# Fitting an antibody to a patchwork of charges

How does a binder grip a surface where acids and bases lie side by side? A charge that attracts one residue may repel the next. That is the problem on this histidine kinase/HSP90-like ATPase domain-containing protein from Eubacteriales, where the site spans charged strands and adjoining helical residues.

Target sequence: MNRMSLTVPASDEWGLVVRTSLGAVGVMANLSLDVIDDLRSAVEEAFDLVTHQERLVEKVTLSCKIEDGLIHIILEAQRAPDAQACDLMDPEVAQLIIGTLVTEVKLEGDQCGIYTVKMSLPTGA

Starting antibody Fv: VH: QVQLQESGPGLVQPSQSLSITCTVSGFSLTDVFIHWVRQSPGKGLEWLGVIYLAGSSAYNAAFISRLSISKDNSKSQVFFKMNSLQTNDTAIYFCVRETDDTNALDYWGQGTLVTVSA VL: DVLMTQTPLSLPVSLGDQASISCRSSQTLQDLSGWIDLEWYLQKPGQSPKLLIYKISKRFSGVPDRFSGSGSGTDFTLKISRVEAADLGVYYCFQGLFEPHTFGGGTKLEIK

The two are predicted to dock like this:
């Protein structure tokens, strides 16, 4: 099983590193340019979603696995341990955008925000 | 073969802490999520929390003030700790696997009974 | 919290009968992206629960095709076309879409 994992600080400049790393994975896996572009766009939206929440996010981890003709991607926010009272956020717009770029997306979150985004799409022929 | 096995104290006095170790085999903890679920006569099955691939955790809000989940990937162990136990925390505690193949609770440990009594 | 209501609580059957178990959720178990997370588990006496069905209707590896899941929205059904002795136990539905994830109260499938 080939799984790549990358952990970065939760800041916008490090989001570039995450997107770039996925581009490299896509080239390594011989994905089409269209699939790579969709993947990078989906991860950009996912990174913004998990880092722009009411709880402090310290790090973000990207995990990728290619298996059985699918690429599986997990973006996981490592949030600071201090809980705060939070208003309910509305992830619907981000979920709709990501959903147009990948085959499946699942958001995991609480009243403070989304802390995990799971995505998958076919690797193509 | 996939296996999960819980090891816990059996008997705990009220107000004490509970520690359970889940030891896994047949897969790597870097590839899975591990959930904790308990089963009691009064409340049935209750989801308690989950630890993700990189070690971030999420908890049922009812338990978040007294529950922590951690793991050691190199030892193939997941650690469950719950503070301030009361008699209504008496239950069978399970560690449970989820993979991104099913996104479901596909393999459960045998469970460990924890009895909280004075 | 999403409430999962199962009916009936007890379902007596004869071997070879068809059985049908209902699960109703207090809100739709499909998000806007189309993700669906409704599962069925069987717990035999003295054992841990075992996964039968995930994503409403997909059978887990090794589960006989006499088990089928169906439903949408808030209403879900597990059917067993010909009950065997190995099928006896307590069935639970589960939603893994919204935190906290929640189980139904269980349906005991029993003889007579």
């Amino acid at each position: 099983m080939n799984r790549m994992s990358l952990t970065v600080p939760a800041s916008d400049e490090w989001g570039l590193v995450v997107r770039t790393s996925l581009g490299a994975v896509g080239v390594m896996a011989n994905l089409s340019l269209d699939v790579i572009d969709d993947l990078r766009s989906a991860v950009e939206e996912a990174f913004d979603l998990v880092t722009h929440q009411e709880r402090l996010v310290e790090k973000v981890t990207l995990s990728c696995k290619i298996e059985d003709g699918l690429i599986h991607i997990i973006l996981e926010a490592q949030r600071a341990p201090d809980a705060q009272a939070c208003d309910l956020m509305d992830p619907e717009v981000a979920q709709l955008i990501i959903g147009t770029l990948v085959t499946e997306v699942k958001l995991e979150g609480d009243q403070c925000g989304i802390y995990t985004v799971k995505m998958s799409l076919p690797t193509g022929a | 073969q996939v296996q999960l096995q819980e090891s816990g104290p059996g008997l705990v006095q009220p107000s004490q802490s509970l520690s359970i170790t889940c030891t896994v085999s047949g897969f790597s903890l870097t590839d899975v999520f591990i959930h904790w679920v308990r089963q009691s006569p009064g409340k049935g099955l209750e989801w308690l929390g989950v630890i993700y691939l990189a070690g971030s955790s999420a908890y049922n809000a009812a338990f978040i003030s007294r529950l922590s989940i951690s793991k050691d990937n190199s030892k193939s162990q997941v650690f469950f700790k719950m503070n301030s136990l009361q008699t209504n925390d008496t239950a069978i505690y399970f560690c449970v696997r989820e993979t991104d193949d099913t996104n479901a609770l596909d393999y459960w440990g045998q469970g460990t009974l924890v009895t909280v009594s004075a | 919290d999403v409430l999962m209501t199962q009916t009936p609580l007890s379902l007596p059957v004869s071997l070879g009968d068809q059985a049908s178990i209902s699960c109703r959720s207090s809100q739709t178990l499909q998000d806007l992206s189309g993700w669906i997370d409704l599962e069925w588990y069987l717990q035999k006496p003295g054992q841990s629960p075992k996964l039968l069905i995930y994503k409403i209707s997909k059978r887990f590896s090794g589960v006989p095709d006499r088990f089928s899941g169906s439903g949408s929205g808030t209403d879900f059904t597990l059917k067993i076309s010909r009950v065997e002795a190995a099928d006896l136990g307590v069935y639970y539905c589960f939603q893994g879409l919204f935190e906290p994830h929640t189980f139904g109260g269980g349906t005991k499938l029993e003889i007579k």

H: and L: mark the antibody's heavy and light chains, each numbered sequentially; unprefixed residues belong to the target. All structures and outcomes here come from computation, and none from measurement. Each step mutates the incumbent, the best design so far, and is compared with it.

## Step 1

Problem: How does predicted binding shift, if at all, with L:L32F?

Solution: It hardly shifts, so the incumbent stays. In CDR-L1, leucine and phenylalanine both rest against helical E92. The larger ring finds no new partner.

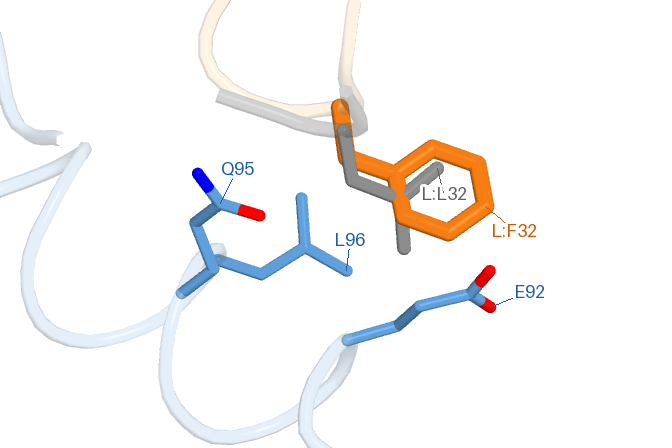
L:L32F beside E92, Q95 and L96, with the old side chain gray, the new one orange and target residues blue. These views use one predicted model apiece and draw its polar contacts as dashes; some don't hold up in repeat predictions, and the text doesn't count them.

## Step 2

Problem: What does H:E98Y + H:D100Q + L:K55N do to binding?

Solution: It greatly weakens predicted binding and is discarded. The original residues all form salt bridges: H:E98 with K118, H:D100 with R3 and K65, and L:K55 with E104. Neutralizing them together plausibly removes essential attraction, but the variant cannot be placed reliably and no single mutation can be blamed.

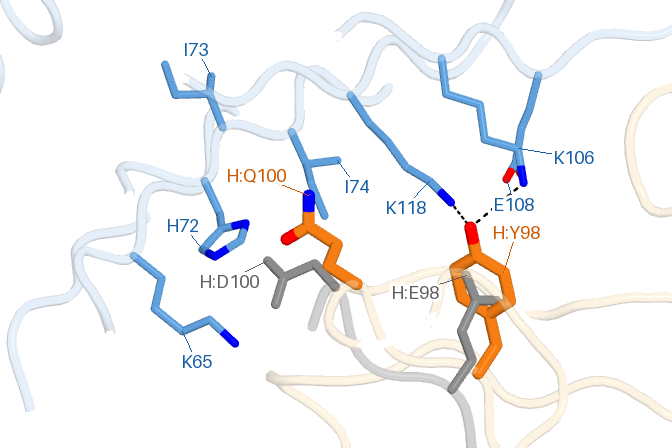
H:D100Q and H:E98Y near K65, H72, I74 and K118.

## Step 3

Problem: Is H:T30R + H:F33Y + L:W35R a weaker or stronger partner?

Solution: Far weaker, the prediction says, and it is dropped. In the incumbent, H:T30 grazes R3, H:F33 lies against I74 and K118, and L:W35 covers E104, V105 and K106. Arginines near R3 and K106 could be repelled, and tryptophan's broad face is lost. With no dependable model of the complex, these remain guesses.

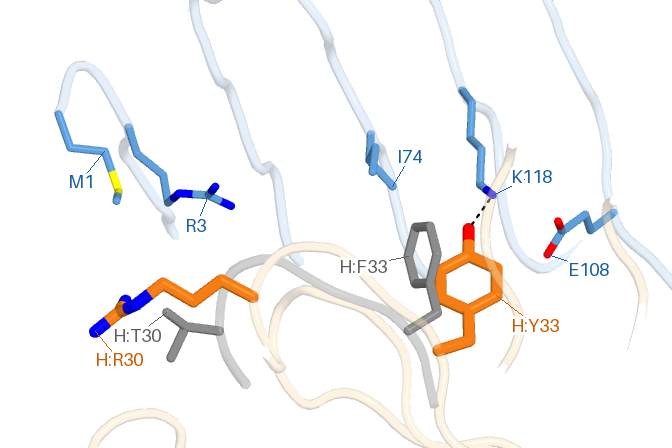
H:F33Y and H:T30R near R3, I74 and K118.

## Step 4

Problem: Does L:H101Y give the target a stronger partner than the incumbent?

Solution: Yes, a stronger predicted partner, and it becomes the incumbent. This CDR-L3 histidine only brushes E108, while tyrosine brushes both K106 and E108. Such faint contacts do not explain the gain.

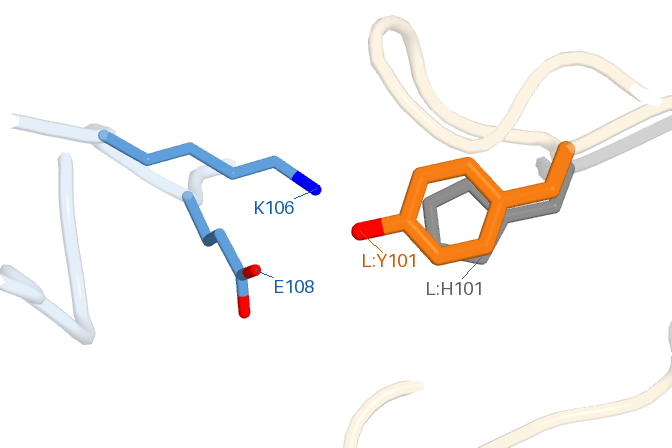
L:H101Y beside K106 and E108.

## Step 5

Problem: How does binding shift with H:T30K + H:D101S + L:D31N?

Solution: The prediction shifts upward, and all three are carried forward. In CDR-H3, H:D101 bridges to K65 but sits near the like charge of E67. Serine, whose neutral hydroxyl can donate and accept, hydrogen bonds to both. L:N31 trades the aspartate's hydrogen bond with Q95 for one to the V105 backbone, and H:K30 makes no lasting contact. This step alone cannot divide the credit.

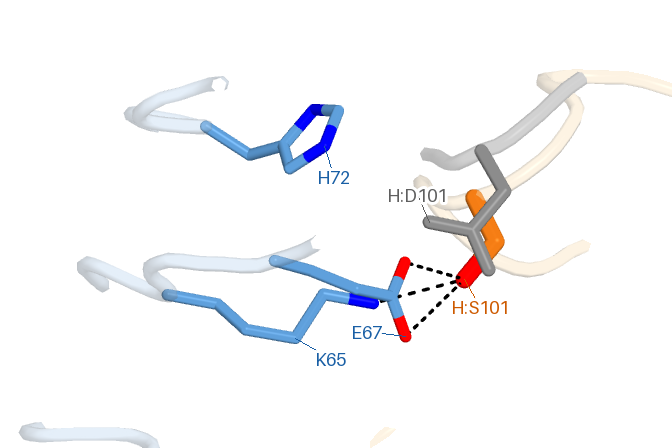
H:D101S beside K65, E67 and H72.

## Step 6

Problem: What does H:F33V do to binding?

Solution: Nothing notable; predicted binding holds steady, and phenylalanine stays. The smaller CDR-H1 valine loses touch with I74 and K118, and H:S101 loses its bond to K65. Meanwhile H:L53 reaches R3 and L:S33 bonds to the V105 backbone. These gains may compensate, or the ring may contribute little.

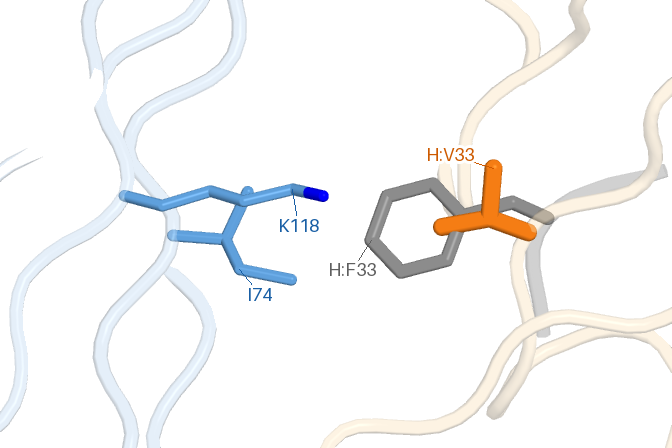
H:F33V beside I74 and K118.

## Step 7

Problem: Is H:K30T + L:L32S a weaker or stronger partner?

Solution: Neither, by prediction, so the incumbent stands. The restored threonine skims R3, where lysine has no steady partner. At L:32, light contact with E92 and Q95 becomes light contact with Q95 and L96. Both positions seem peripheral.

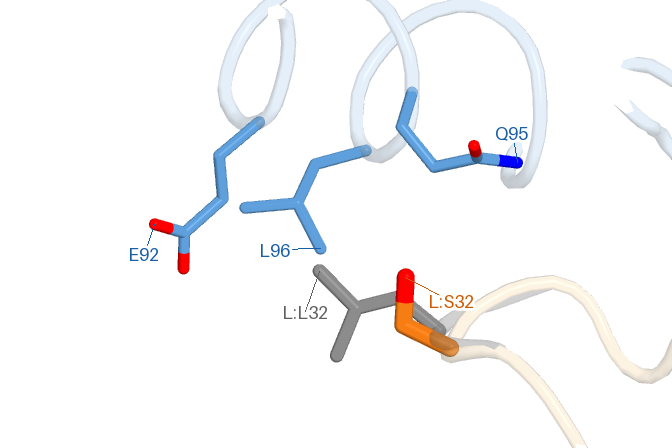
L:L32S beside E92, Q95 and L96.

## Step 8

Problem: Does L:N31Y + L:S33I + L:L97F give the target a stronger partner?

Solution: No, it is predicted weaker and is set aside. L:N31 gives up its bond to the V105 backbone, and L:S33 its bonds to Q95. Tyrosine instead meets D90, L107 and I114 and bonds to the G109 backbone; isoleucine meets Q95, I98, G99 and V105. L:F97 touches K106, as leucine does.

The whole antibody shifts, and H:Y52 leaves E108 and Y115. The added bulk may buy local contact at the expense of overall fit.

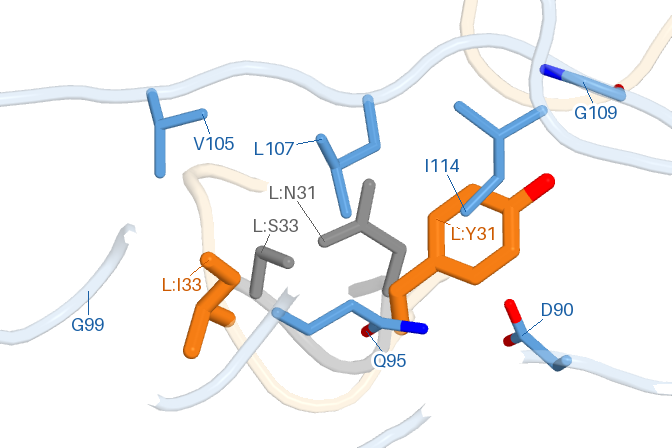
L:S33I and L:N31Y near D90, Q95, V105 and G109, with the old binder laid onto the new pose.

## Step 9

Problem: How does binding shift with L:L32S alone?

Solution: The prediction stays level, and leucine remains. Serine again grazes Q95 and L96 in place of E92 and Q95. Together with step 7, this suggests that H:K30 adds little to the gain in step 5.

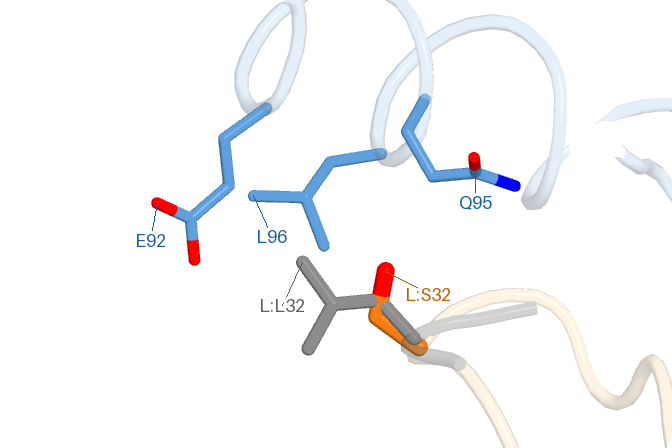
L:L32S near E92, Q95 and L96.

## Step 10

Problem: What does H:S101D do to binding?

Solution: It weakens predicted binding, so serine stays. Aspartate replaces the hydrogen bonds to K65 and E67 with a salt bridge to K65, and again puts negative charge beside E67. This reversal isolates one mutation from step 5 and suggests that the repulsion outweighs the bridge.

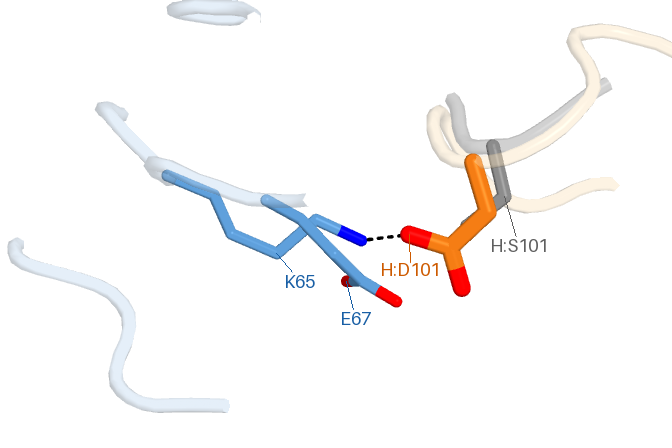
H:S101D beside K65 and E67.

## Step 11

Problem: Is L:L32S + L:L38F + L:I56V a weaker or stronger partner?

Solution: Apparently neither; the prediction is similar and the incumbent stays. L:S32 just reaches L96, leaving leucine's faint contacts with E92 and Q95. L:38 and L:56 have no steady target contact before or after. Nearby, L:S33 swaps a bond to the Q95 backbone for one to that of V105, perhaps an even trade.

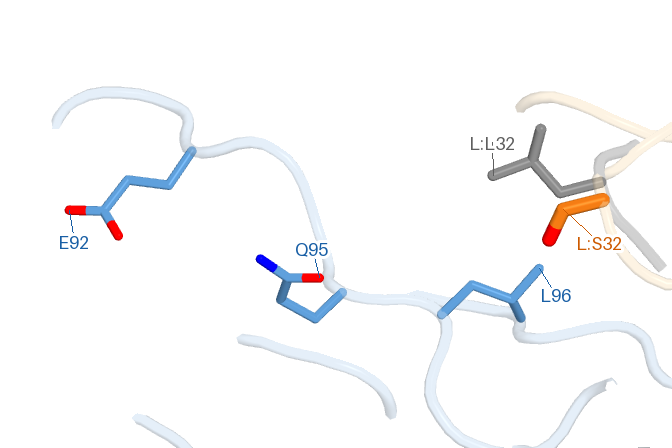
L:L32S with E92, Q95 and L96.

## Step 12

Problem: Does L:Y101K give the target a stronger partner?

Solution: No, an equivalent one by prediction, and tyrosine stays. In the incumbent, tyrosine hydrogen bonds to K106, whereas lysine brings a like charge close to it. The contacts do not explain the tolerance, but neither the ring nor that bond seems essential.

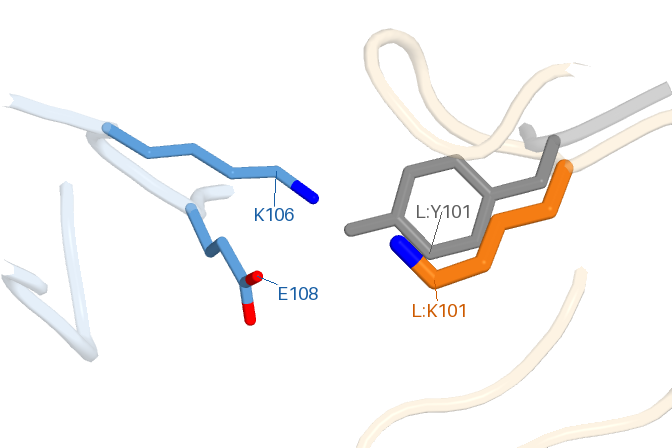
L:Y101K beside K106 and E108.

## Step 13

Problem: How does binding shift with H:L53Y?

Solution: The prediction falls steeply, and leucine stays. Both residues touch I74 and bond to E76 through their backbone in CDR-H2. Tyrosine adds contact with S63 and a hydrogen bond to R3. However, H:D100 loses I74 and comes near E67's negative charge. The larger ring may disturb the neighboring CDR-H3.

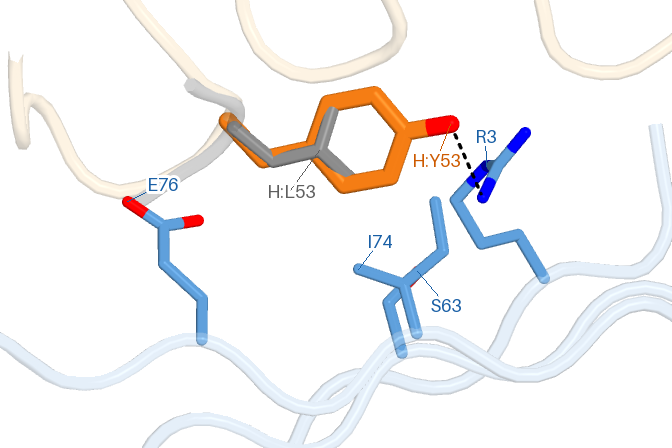
H:L53Y among R3, S63, I74 and E76.

## Step 14

Problem: What does H:L53V + L:L97P do to binding?

Solution: It sharply weakens predicted binding and is rejected. The incumbent's leucines lie against I74 and K106, respectively. Valine may fall short of I74, and proline may distort CDR-L3. The variant's placement is too uncertain to check either idea.

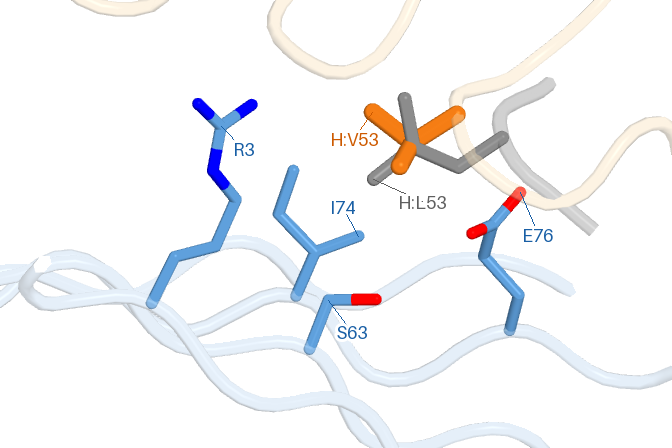
H:L53V near R3, S63, I74 and E76.

## Step 15

Problem: Is H:N103D + L:E99S a weaker or stronger partner?

Solution: Stronger, the prediction indicates, and this becomes the incumbent. In CDR-H3, asparagine's glancing contact with K118 becomes a salt bridge. In CDR-L3, serine gives up glutamate's bond to Y115 and only grazes G109, but removes a negative charge near E108.

H:Y52 switches its hydrogen bond from E108 to the G109 backbone, H:A58 settles against G109 and D110, and L:Y101 loses its bond to K106. Added attraction and relieved repulsion could both contribute.

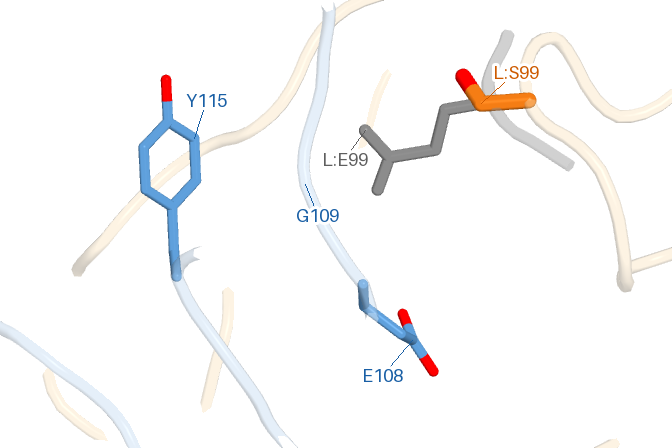
L:E99S beside E108, G109 and Y115.

## Step 16

Problem: Does L:G34H + L:S99E give the target a stronger partner?

Solution: No, a weaker predicted one, so neither is kept. Histidine adds only a faint touch of T103 to glycine's with E104. Glutamate regains Y115 but again crowds E108 with like charge, and the heavy-chain contacts gained at G109 and D110 disappear. This supports serine at L:99, although the histidine may share the blame.

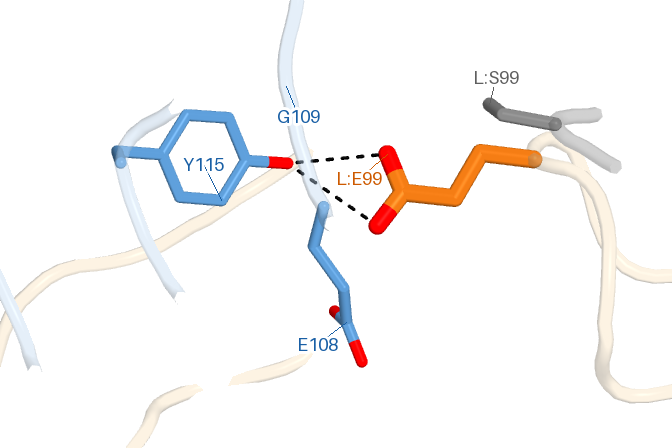
L:S99E beside E108, G109 and Y115.

## What this target wants

The best design comes from step 15 and is predicted to bind far better than the start, with a confidently modelled interface. It carries H:T30K + H:D101S + H:N103D + L:D31N + L:H101Y + L:E99S.

Final sequence: VH: QVQLQESGPGLVQPSQSLSITCTVSGFSLKDVFIHWVRQSPGKGLEWLGVIYLAGSSAYNAAFISRLSISKDNSKSQVFFKMNSLQTNDTAIYFCVRETDSTDALDYWGQGTLVTVSA VL: DVLMTQTPLSLPVSLGDQASISCRSSQTLQNLSGWIDLEWYLQKPGQSPKLLIYKISKRFSGVPDRFSGSGSGTDFTLKISRVEAADLGVYYCFQGLFSPYTFGGGTKLEIK

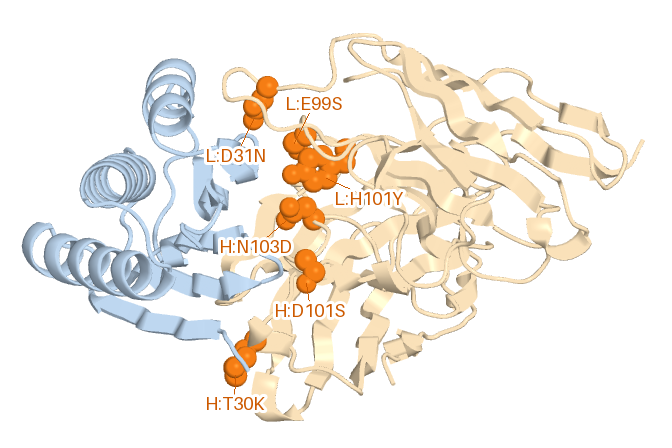
The final complex, with the target pale blue, the binder pale orange and side chains that differ from the start as orange spheres.

The predictions favor acids facing the target's bases: H:D31 at R3, H:D100 at R3 and K65, H:E98 and H:D103 at K118, and L:D37 at K106. L:K55 supplies the opposite charge for E104. None of these bridges is tested alone. Where an acid would sit against a glutamate, the predictions favor serine, clearly at H:101 and probably at L:99.

The favored design also keeps leucine at H:53 against I74, the CDR-H2 hydrogen bonds to E76 and Q78, and aromatic faces at H:Y52 and L:W35. Small polar residues at L:31 and L:33 bond to the V105 backbone. At L:101, tyrosine is favored over histidine, with lysine doing about as well, while H:30, L:32 and H:33 each tolerate some change.

The predictions argue against neutralizing several salt bridges at once, restoring the acid beside E67, placing tyrosine at H:53, or enlarging L:31, L:33 and L:97 together. They favor charges suited to all their neighbors and side chains that fit without disturbing adjacent loops.